The binder, an antibody Fv, covers a patch of helices and connecting loops on an HTH cro/C1-type domain-containing protein. This surface mixes arginines and acidic side chains with a few hydrophobic ones. All structures and binding outcomes here come from computer prediction, and none was measured in an experiment.

Target sequence: MSTTPGTALDNQLRRLRFEHGEMTQDALARAVGITRQTIVALEGGRYAPSLELAMRIADVFGRRVDEVFYWRNGSPPPPKI

Starting design: VH: QVQLVQSGAEVKKPGSSVKVSCKASGGSLWNDYVSWVRQAPGQGLEWMGWILAVAGVKNYAQKFQGRVIITADESSNTAYMELNSLKSEDTAVYYCAKRERLYDSDGLLVSGIPLGIWGQGTMVTVSS VL: DIVLTQTPLSLPVSLGDQASISCRSSQSLDDGLDGNELHWYLQKPGQSPKLLIYKVSNRFSGVPDRFSGSGSGTDFTLKISRVEAEDLGVYFCSQSHKGRTITFGAGTKLELK

Structure prediction before any mutation:
């Protein structure tokens, strides 16, 4: 049995924020209508965003969702039964 | 269909400032990249900067840093470019242009800031 | 800033000719992601520029298939298989690499011989 304290997804949020006008986590949060704490948690890999939230974040950077959020190890972990 | 309509031509003295407006209809400027691009007579295109107003971020070409101010107003759906300390070499047509969200054949968003929607241009003439 | 060098600066043609325009970037447009944010614009006399090709090879809406783009990294090409009168004007390449700044090439004037 294993515990998974975070998500299997990695992200490019820190890089993309820096490239796009050195956008703060608070600025990204305002842009997509959520709290700064939620952006901090997503960027740190604490949990996965909903699909709609991932699409809104990707739209801010003009990127595809799979360029912003992707499997940390290149493929999905086995599904839980 | 999104359209960008700019304010009218201006004649300015050296040392003064100009503020050009760019109003959108059929879509919002607030949640996308808006660039300002100028073209001196007989010359090429020169990017001045962009704003992503919803995030409160801007980026300026180094040549214009300190002289250009790009802003936007959500309620009027209008972007502005103000250029200060005008010189005769600032005589140009000034365009606003908006990123268009473009998709590939699989329906996936294509990355980048392609300027798919352009205003009609605003001639600014700087002369004594 | 990334410098885009277009060649040639003037391209005289006869109608029906093939045309080829080169755009070379001073640094690679590979960003470790999908990359290659290189776009092409056409400006006809007295008009605003219009988007022609986005991200190397994607034709913008209404652009005929005689226009094609290719390339990667530092070297990019726009080709017109059969030049028509409405194709005359100035072609600019442009980059939006990493969303930082945008730059344009100096332009290539496609004109009749």
């Amino acid at each position: 049995m294993s515990t998974t304290p975070g998500t299997a997804l990695d992200n490019q949020l820190r890089r993309l924020r820096f490239e796009h006008g050195e956008m703060t986590q608070d600025a990204l949060a305002r842009a997509v209508g959520i709290t700064r704490q939620t952006i901090v948690a997503l960027e740190g890999g604490r949990y996965a965003p909903s699909l709609e939230l991932a699409m809104r974040i990707a739209d801010v950077f003009g990127r595809r969702v799979d360029e912003v959020f992707y499997w940390r190890n290149g493929s999905p972990p086995p599904p839980k039964i | 269909q999104v359209q960008l309509v700019q304010s009218g031509a201006e004649v300015k003295k050296p040392g003064s400032s100009v503020k050009v407006s760019c109003k959108a209809s059929g879509g919002s400027l607030w949640n996308d990249y808006v660039s300002w691009v100028r073209q001196a007579p007989g010359q090429g295109l020169e990017w001045m900067g962009w704003i992503l107003a919803v995030a409160g971020v801007k980026n300026y070409a180094q040549k214009f840093q300190g002289r250009v101010i790009i802003t936007a107003d959500e309620s009027s759906n209008t972007a502005y470019m103000e250029l200060n300390s005008l010189k005769s070499e600032d005589t140009a047509v000034y365009y606003c242009a908006k990123r268009e969200r473009l998709y590939d054949s699989d329906g996936l968003l294509v990355s980048g800031i392609p300027l798919g929607i352009w205003g009609q241009g605003t001639m600014v003439t700087v002369s004594s | 800033d990334i410098v885009l060098t277009q060649t040639p600066l003037s391209l005289p043609v006869s109608l029906g000719d093939q045309a080829s325009i080169s755009c070379r970037s001073s640094q690679s447009l590979d960003d470790g992601l999908d990359g290659n944010e290189l776009h092409w614009y056409l400006q006809k006399p007295g008009q605003s520029p219009k988007l022609l090709i986005y991200k190397v090879s994607n034709r913008f809406s209404g652009v005929p298939d005689r226009f094609s783009g290719s390339g990667s990294g530092t070297d990019f090409t726009l080709k017109i298989s059969r030049v028509e009168a409405e194709d005359l004007g100035v072609y600019f390449c442009s980059q939006s690499h990493k969303g930082r700044t945008i730059t344009f090439g100096a332009g290539t004037k496609l004109e009749l011989k």

Numbering is sequential along each chain. Binder residues are marked heavy-chain or light-chain, and all others belong to the target.

## Round 1: Heavy-chain 105

Heavy-chain Ser105, in CDR-H3, has no stable contact with the target. Consider serine 105 to proline. Does it raise, lower or preserve binding?

Prediction: It preserves binding. Proline makes no lasting contact either, and the loop apparently tolerates its rigid ring. The working design, the best so far, stays unchanged.

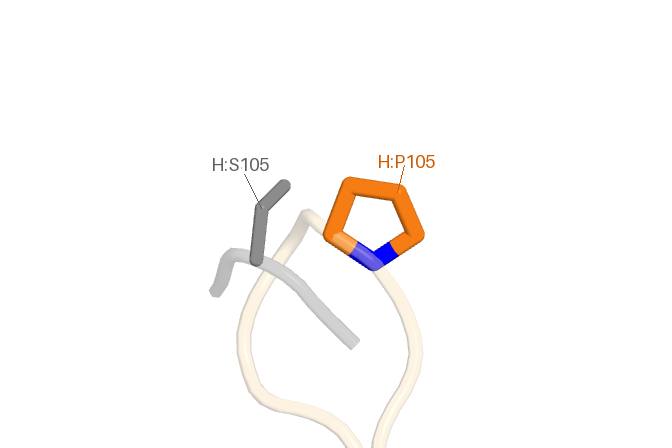
Heavy-chain serine 105 to proline, with the old side chain gray and the new one orange; target residues, blue in these close-ups, are too distant to appear. Here and below, any dashes link polar atoms that lie close in one sampled model; the text goes by what most predictions agree on, which may be fewer bonds.

## Round 2: Light-chain 33

Light-chain Leu33, in CDR-L1, rests against Gln12, Arg15 and Arg63. What does leucine 33 to valine do to binding?

Prediction: It weakens binding. No reliable bound arrangement emerges, so the new contacts are unknown. Valine may be too short to reach the hydrocarbon stems of those side chains. Leucine stays.

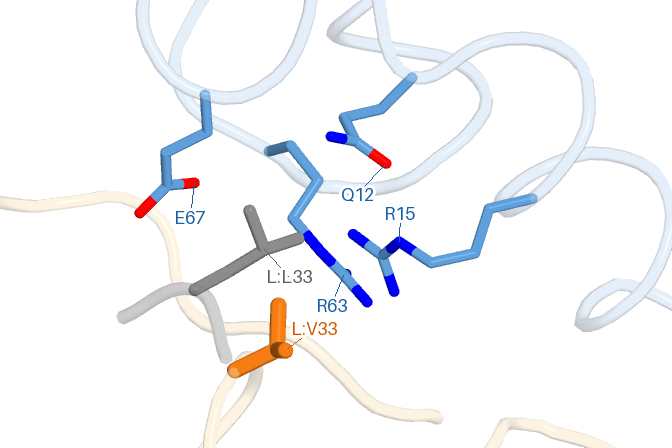
Light-chain leucine 33 to valine, with Gln12, Arg15, Arg63 and Glu67.

## Round 3: Heavy-chain 108

Heavy-chain Leu108, in CDR-H3, lies against Arg64. Does binding get worse or better with leucine 108 to methionine?

Prediction: Most likely neither. Methionine leans on the same arginine, a plausible swap of one hydrophobic side chain for another. Heavy-chain Arg99 gains a salt bridge to Asp59 without evident benefit, and the mutation is dropped.

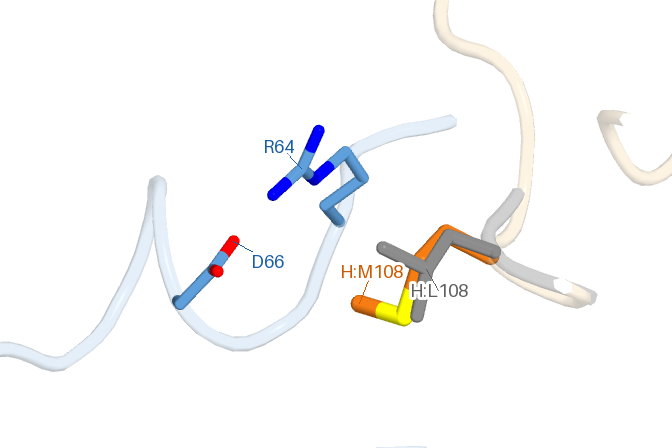
Heavy-chain leucine 108 to methionine, with Arg64 and Asp66.

## Round 4: Light-chain 34

Light-chain Asp34 forms a salt bridge with Arg64 and a backbone hydrogen bond to Glu67, whose negative charge lies near its own. Would aspartate 34 to glycine count as affinity-maturing?

Prediction: Yes, the computed affinity improves. Glycine only grazes Arg63 and Glu67. Relief from repulsion, or a more flexible loop, may outweigh the lost bonds. Glycine joins the working design.

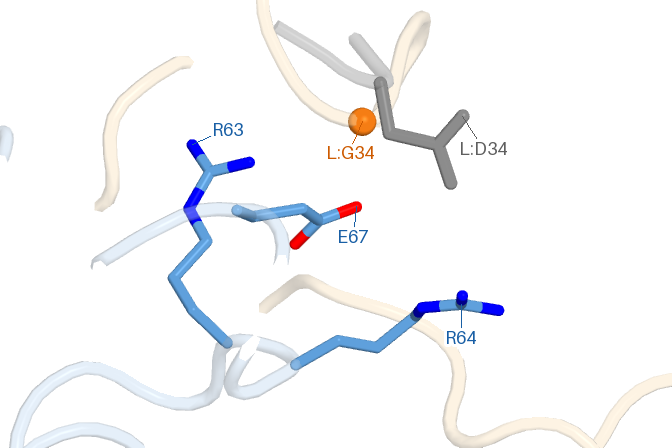
Light-chain aspartate 34 to glycine, with Arg63, Arg64 and Glu67.

## Round 5: Heavy-chain 105

In the updated design, heavy-chain Ser105 still has no regular partner. If serine 105 to proline were made now, would the binder lose grip?

Prediction: No, its grip stays about the same. Proline again sits clear of the target, which probably explains the indifference. Serine remains.

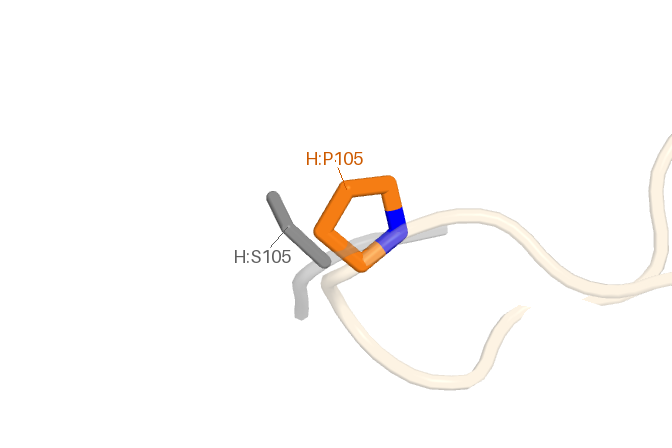
Heavy-chain serine 105 to proline, with no target residue near enough to show.

## Round 6: Heavy-chain 52

Heavy-chain Leu52, in CDR-H2, just brushes Met23 and Val60. Following leucine 52 to threonine, how does the binder compare with the working design?

Prediction: It binds far worse, and the complex cannot be modelled with confidence. Such light contacts hardly explain the loss. Leucine may support its loop in a way the smaller, polar threonine cannot, and it is retained.

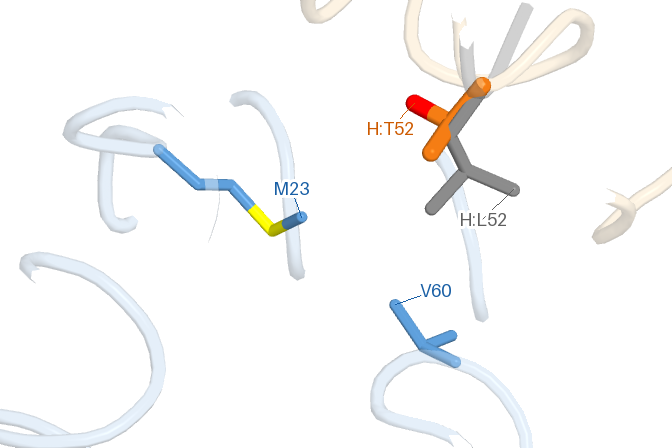
Heavy-chain leucine 52 to threonine, with Met23 and Val60.

## Round 7: Light-chain 33

Light-chain Leu33 nestles among Gln12, Arg15 and Arg63. Consider leucine 33 to phenylalanine. Does it raise, lower or preserve binding?

Prediction: It lowers binding, although the ring keeps those neighbors and also reaches Leu16 and Glu67. Since the smaller valine also does worse, this spot seems to reward leucine's size and shape over extra contact. Leucine stays.

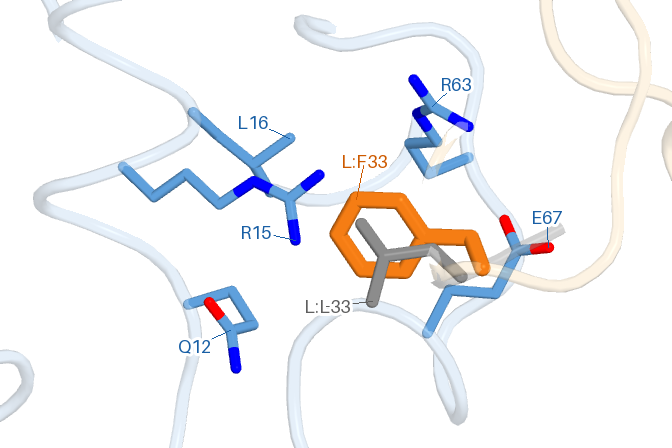
Light-chain leucine 33 to phenylalanine, with Gln12, Arg15, Leu16, Arg63 and Glu67.

## Round 8: Heavy-chain 32 and 113

Neither heavy-chain Asp32, in CDR-H1, nor heavy-chain Ile113, in CDR-H3, consistently touches the target. What do aspartate 32 to asparagine and isoleucine 113 to arginine together do to binding?

Prediction: They strengthen it, though neither new residue holds a contact. Heavy-chain Arg99 gains a salt bridge to Asp59, while heavy-chain Leu109 settles against Arg64 and forms a backbone hydrogen bond with it. CDR-H3 may be better seated, but neither mutation can be credited alone. Both are carried forward.

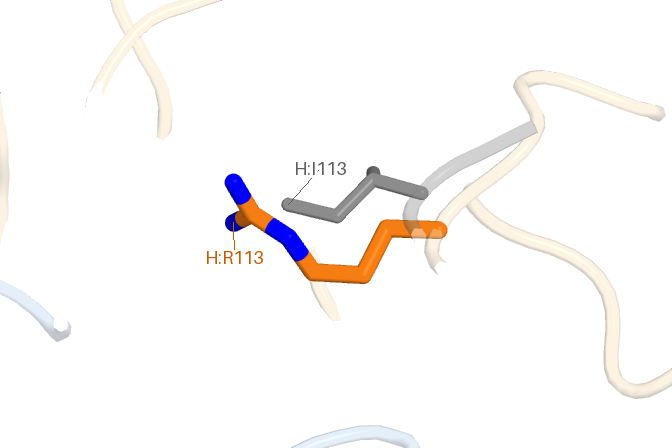
Heavy-chain isoleucine 113 to arginine, with no target residue within drawing range.

## Round 9: Light-chain 96

Light-chain Ser96, in CDR-L3, lacks a steady target partner. Does binding get worse or better with serine 96 to glycine?

Prediction: Better, most likely. Glycine has no partner either, but heavy-chain Arg99 gains a hydrogen bond to the Asp59 backbone, while light-chain Glu37 loses its salt bridge with Arg63. Removing the side chain perhaps lets neighboring loops readjust. Glycine enters the working design.

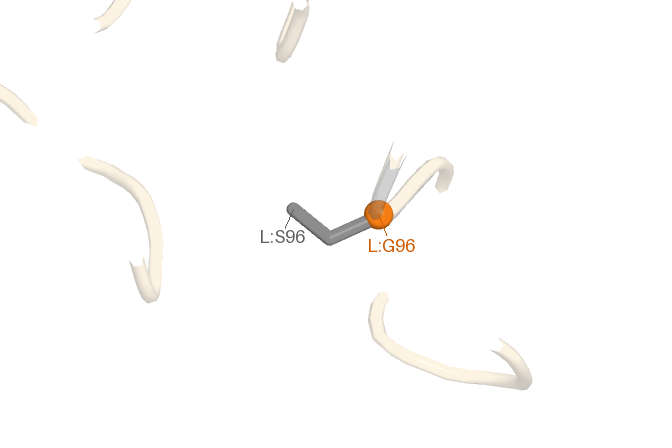
Light-chain serine 96 to glycine, with no target residue close enough to draw.

## Round 10: Heavy-chain 54 and light-chain 34

Heavy-chain Val54 sits against Ala31, and light-chain Gly34 skims Arg63 and Glu67. Would valine 54 to arginine with glycine 34 to arginine be affinity-maturing?

Prediction: No, the expected affinity erodes. Heavy-chain Arg54 lies along Arg30 and Ala31, hydrogen-bonding to their backbones. Light-chain Arg34 gains a salt bridge to Asp66 and a backbone hydrogen bond to Glu67, but presses its positive charge against Arg64, and heavy-chain Leu109 loses its hydrogen bond there. That disturbance may outweigh the gains, though either mutation could be responsible. Neither is kept.

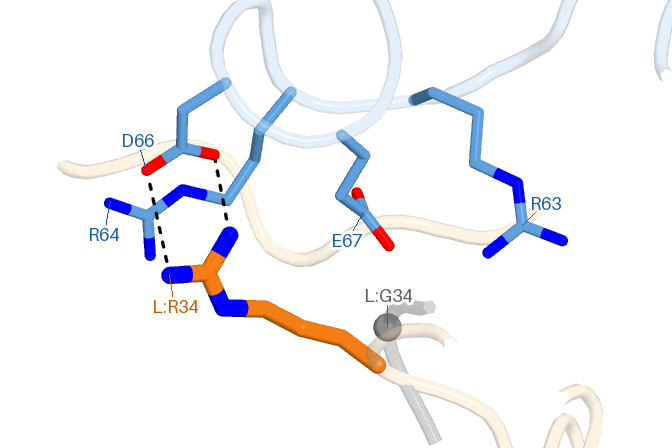
Light-chain glycine 34 to arginine, with Arg63, Arg64, Asp66 and Glu67.

## Round 11: Heavy-chain 108

By now, heavy-chain Leu108 only grazes Arg64. If leucine 108 to asparagine were made, would the binder lose grip?

Prediction: No, its grip is essentially unchanged. Asparagine has no stable contact, suggesting that leucine's light touch contributes little. The mutation is not adopted.

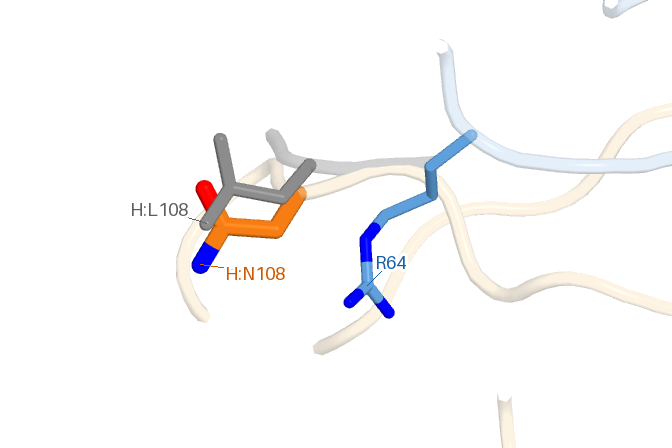
Heavy-chain leucine 108 to asparagine, with Arg64.

## Round 12: Light-chain 31

Light-chain Asp31 makes a salt bridge with Arg63 and a backbone hydrogen bond to Arg15. Following aspartate 31 to tyrosine, how does the binder compare with the working design?

Prediction: It binds worse. Tyrosine rests on Arg15 and hydrogen-bonds to Glu19, but the salt bridge is gone. Light-chain Leu33 shifts from both arginines to Glu67, and heavy-chain Tyr33 gains packing against Val60. A small acid probably suits this arginine pair better than a bulky neutral ring. Aspartate remains.

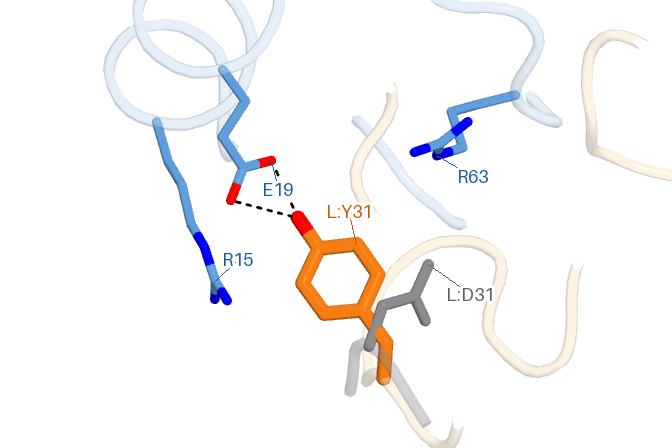
Light-chain aspartate 31 to tyrosine, with Arg15, Glu19 and Arg63.

## Round 13: Heavy-chain 111 and light-chain 34

Heavy-chain Ser111 touches Arg63 and hydrogen-bonds to Glu67, while light-chain Gly34 brushes both. Consider serine 111 to lysine with glycine 34 to alanine. Does the pair raise, lower or preserve binding?

Prediction: It lowers binding sharply, leaving no dependable model of the complex. A long, positive lysine could crowd and repel Arg63, but alanine's share cannot be separated out. Both are discarded.

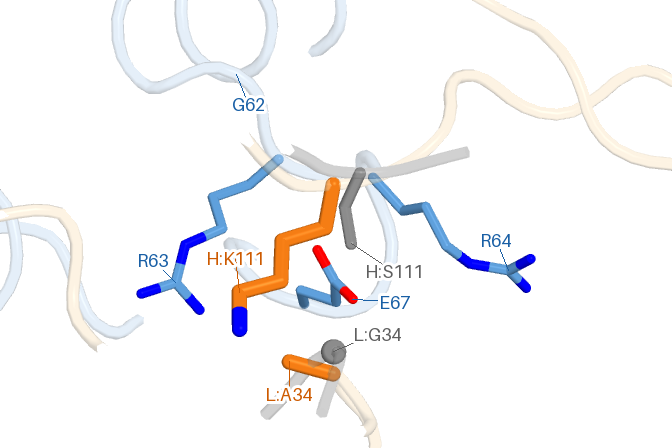
Heavy-chain serine 111 to lysine and light-chain glycine 34 to alanine, with Gly62, Arg63, Arg64 and Glu67.

## Round 14: Heavy-chain 33

Heavy-chain Tyr33, in CDR-H1, hydrogen-bonds to the backbone of Val60. What does tyrosine 33 to asparagine do to binding?

Prediction: It weakens binding. Asparagine can form hydrogen bonds but finds no lasting partner, presumably because it is too short. A new backbone hydrogen bond between light-chain Gly34 and Glu67 does not compensate, so tyrosine stays.

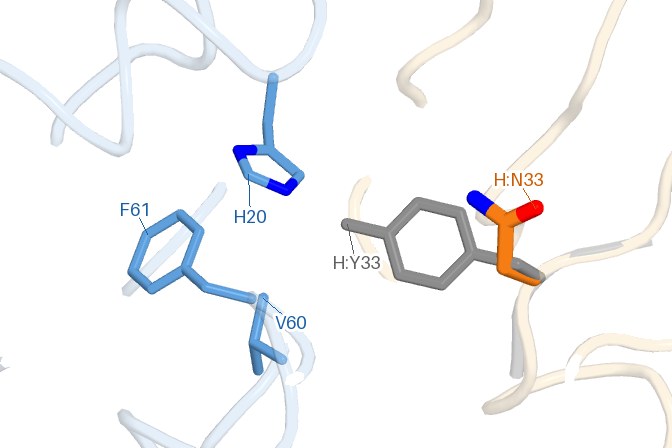
Heavy-chain tyrosine 33 to asparagine, with His20, Val60 and Phe61.

## Round 15: Heavy-chain 112

Heavy-chain Gly112 shares a backbone-to-backbone hydrogen bond with Gly62. Does binding get worse or better with glycine 112 to threonine?

Prediction: Much worse, most likely. Threonine touches Gly62 without that bond. Heavy-chain Arg99 loses its bonds to Asp59, and heavy-chain Arg101 its packing there. Heavy-chain Arg113 now hydrogen-bonds to the Phe61 backbone but nears the like-charged Arg63. The branched side chain seems to push CDR-H3 out of place, and glycine is retained.

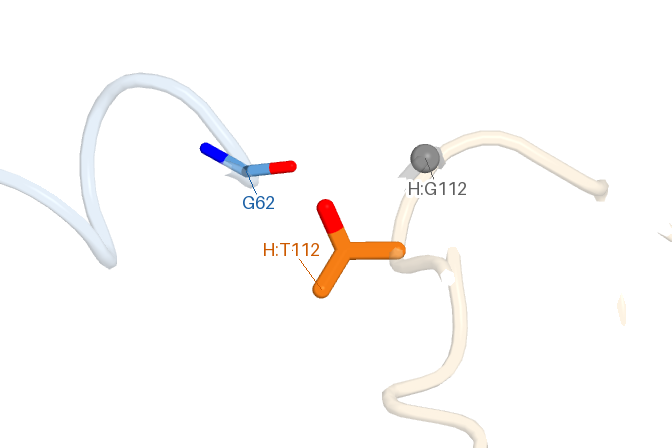
Heavy-chain glycine 112 to threonine, with Gly62.

## Round 16: Heavy-chain 108

Heavy-chain Leu108 is in marginal contact with Arg64. Would leucine 108 to isoleucine be affinity-maturing?

Prediction: No, the computed affinity stays flat. Isoleucine touches Arg64 just as faintly. Together with methionine and asparagine, it points to a tolerant position. Leucine remains.

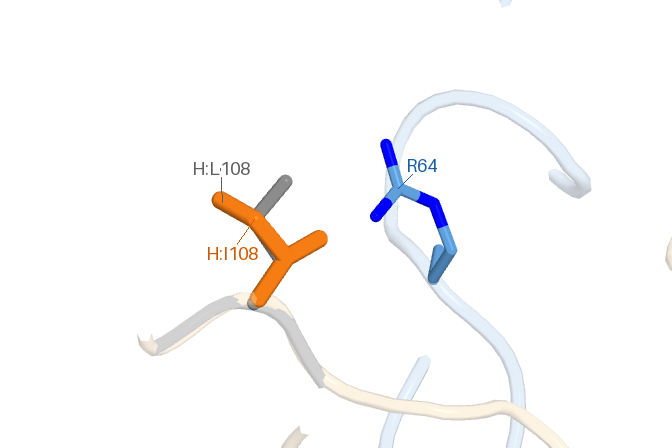
Heavy-chain leucine 108 to isoleucine, with Arg64.

## Round 17: Light-chain 98

Light-chain Lys98 lies against Glu19, close to the positive Arg15. If lysine 98 to arginine were made, would the binder lose grip?

Prediction: No, its grip holds about level. Arginine adds a salt bridge with Glu19 but remains near Arg15, which may limit the benefit. The working design keeps lysine.

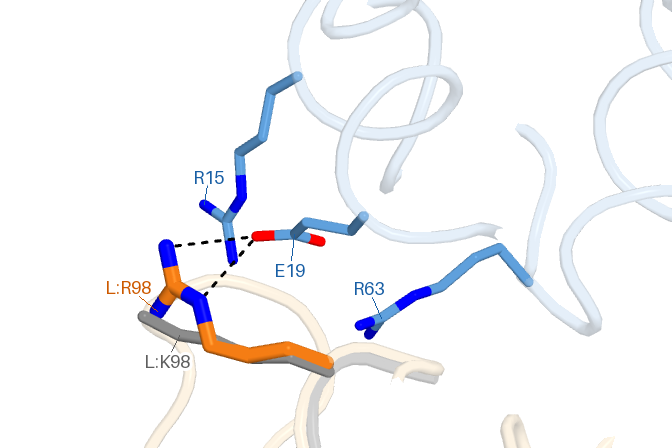
Light-chain lysine 98 to arginine, with Arg15, Glu19 and Arg63.

## Round 18: Heavy-chain 111

Heavy-chain Ser111 sits against Arg63, hydrogen-bonded to Glu67. Following serine 111 to arginine, how does the binder compare with the working design?

Prediction: It binds far worse, with no trustworthy placement on the target. This mutation acts alone and echoes the lysine pairing, suggesting that a long, positive side chain fits poorly beside Arg63. Serine stays.

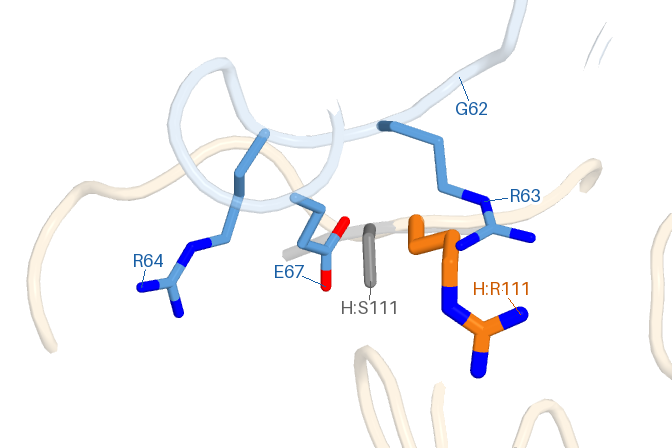
Heavy-chain serine 111 to arginine, with Gly62, Arg63, Arg64 and Glu67.

## What the target wants

The best design carries heavy-chain aspartate 32 to asparagine and isoleucine 113 to arginine, plus light-chain aspartate 34 to glycine and serine 96 to glycine. It is predicted to bind far better than the starting design, through a confidently modelled interface.

Final design: VH: QVQLVQSGAEVKKPGSSVKVSCKASGGSLWNNYVSWVRQAPGQGLEWMGWILAVAGVKNYAQKFQGRVIITADESSNTAYMELNSLKSEDTAVYYCAKRERLYDSDGLLVSGRPLGIWGQGTMVTVSS VL: DIVLTQTPLSLPVSLGDQASISCRSSQSLDDGLGGNELHWYLQKPGQSPKLLIYKVSNRFSGVPDRFSGSGSGTDFTLKISRVEAEDLGVYFCSQGHKGRTITFGAGTKLELK

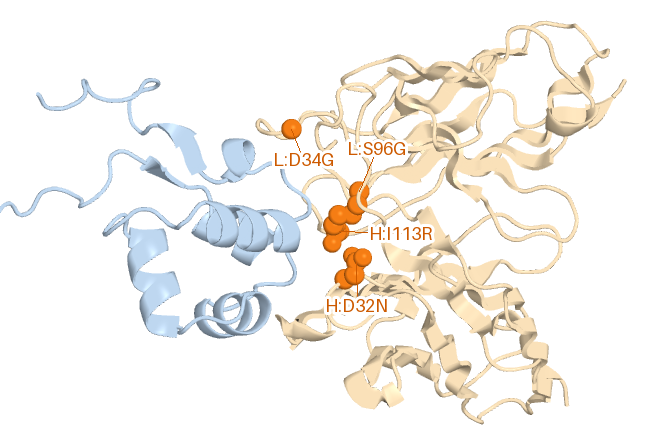
The whole final complex, with the target pale blue, the binder pale orange and the changed side chains as orange spheres.

The predictions favor a close fit along the target's stretch from Asp59 to Glu67. Heavy-chain Arg99 and Arg101 supply positive charge to Asp59, and heavy-chain Tyr33 has the reach to bond with the Val60 backbone. Heavy-chain Gly112 leaves room for backbone pairing with Gly62, the small, polar heavy-chain Ser111 bonds to Glu67, and heavy-chain Leu109 covers Arg64.

Around Arg15 and Arg63, they favor an acid at light-chain 31 and leucine at light-chain 33, with glycine at light-chain 34 and 96. Light-chain Lys98 and Arg100 meet Glu19. Hydrophobic CDR-H2 residues cover His20, Met23, Ala27 and Ala31, and heavy-chain Leu52 appears important despite its slight contact. Heavy-chain 105 and 108 tolerate the substitutions tried.

The predictions argue against long, positive side chains at heavy-chain 111, added bulk at heavy-chain 112, resizing light-chain 33, and trading heavy-chain Tyr33 or Leu52 for short polar residues. Extra contacts alone are a poor guide here, since the modelled gains come from residues that end up touching the target little or not at all.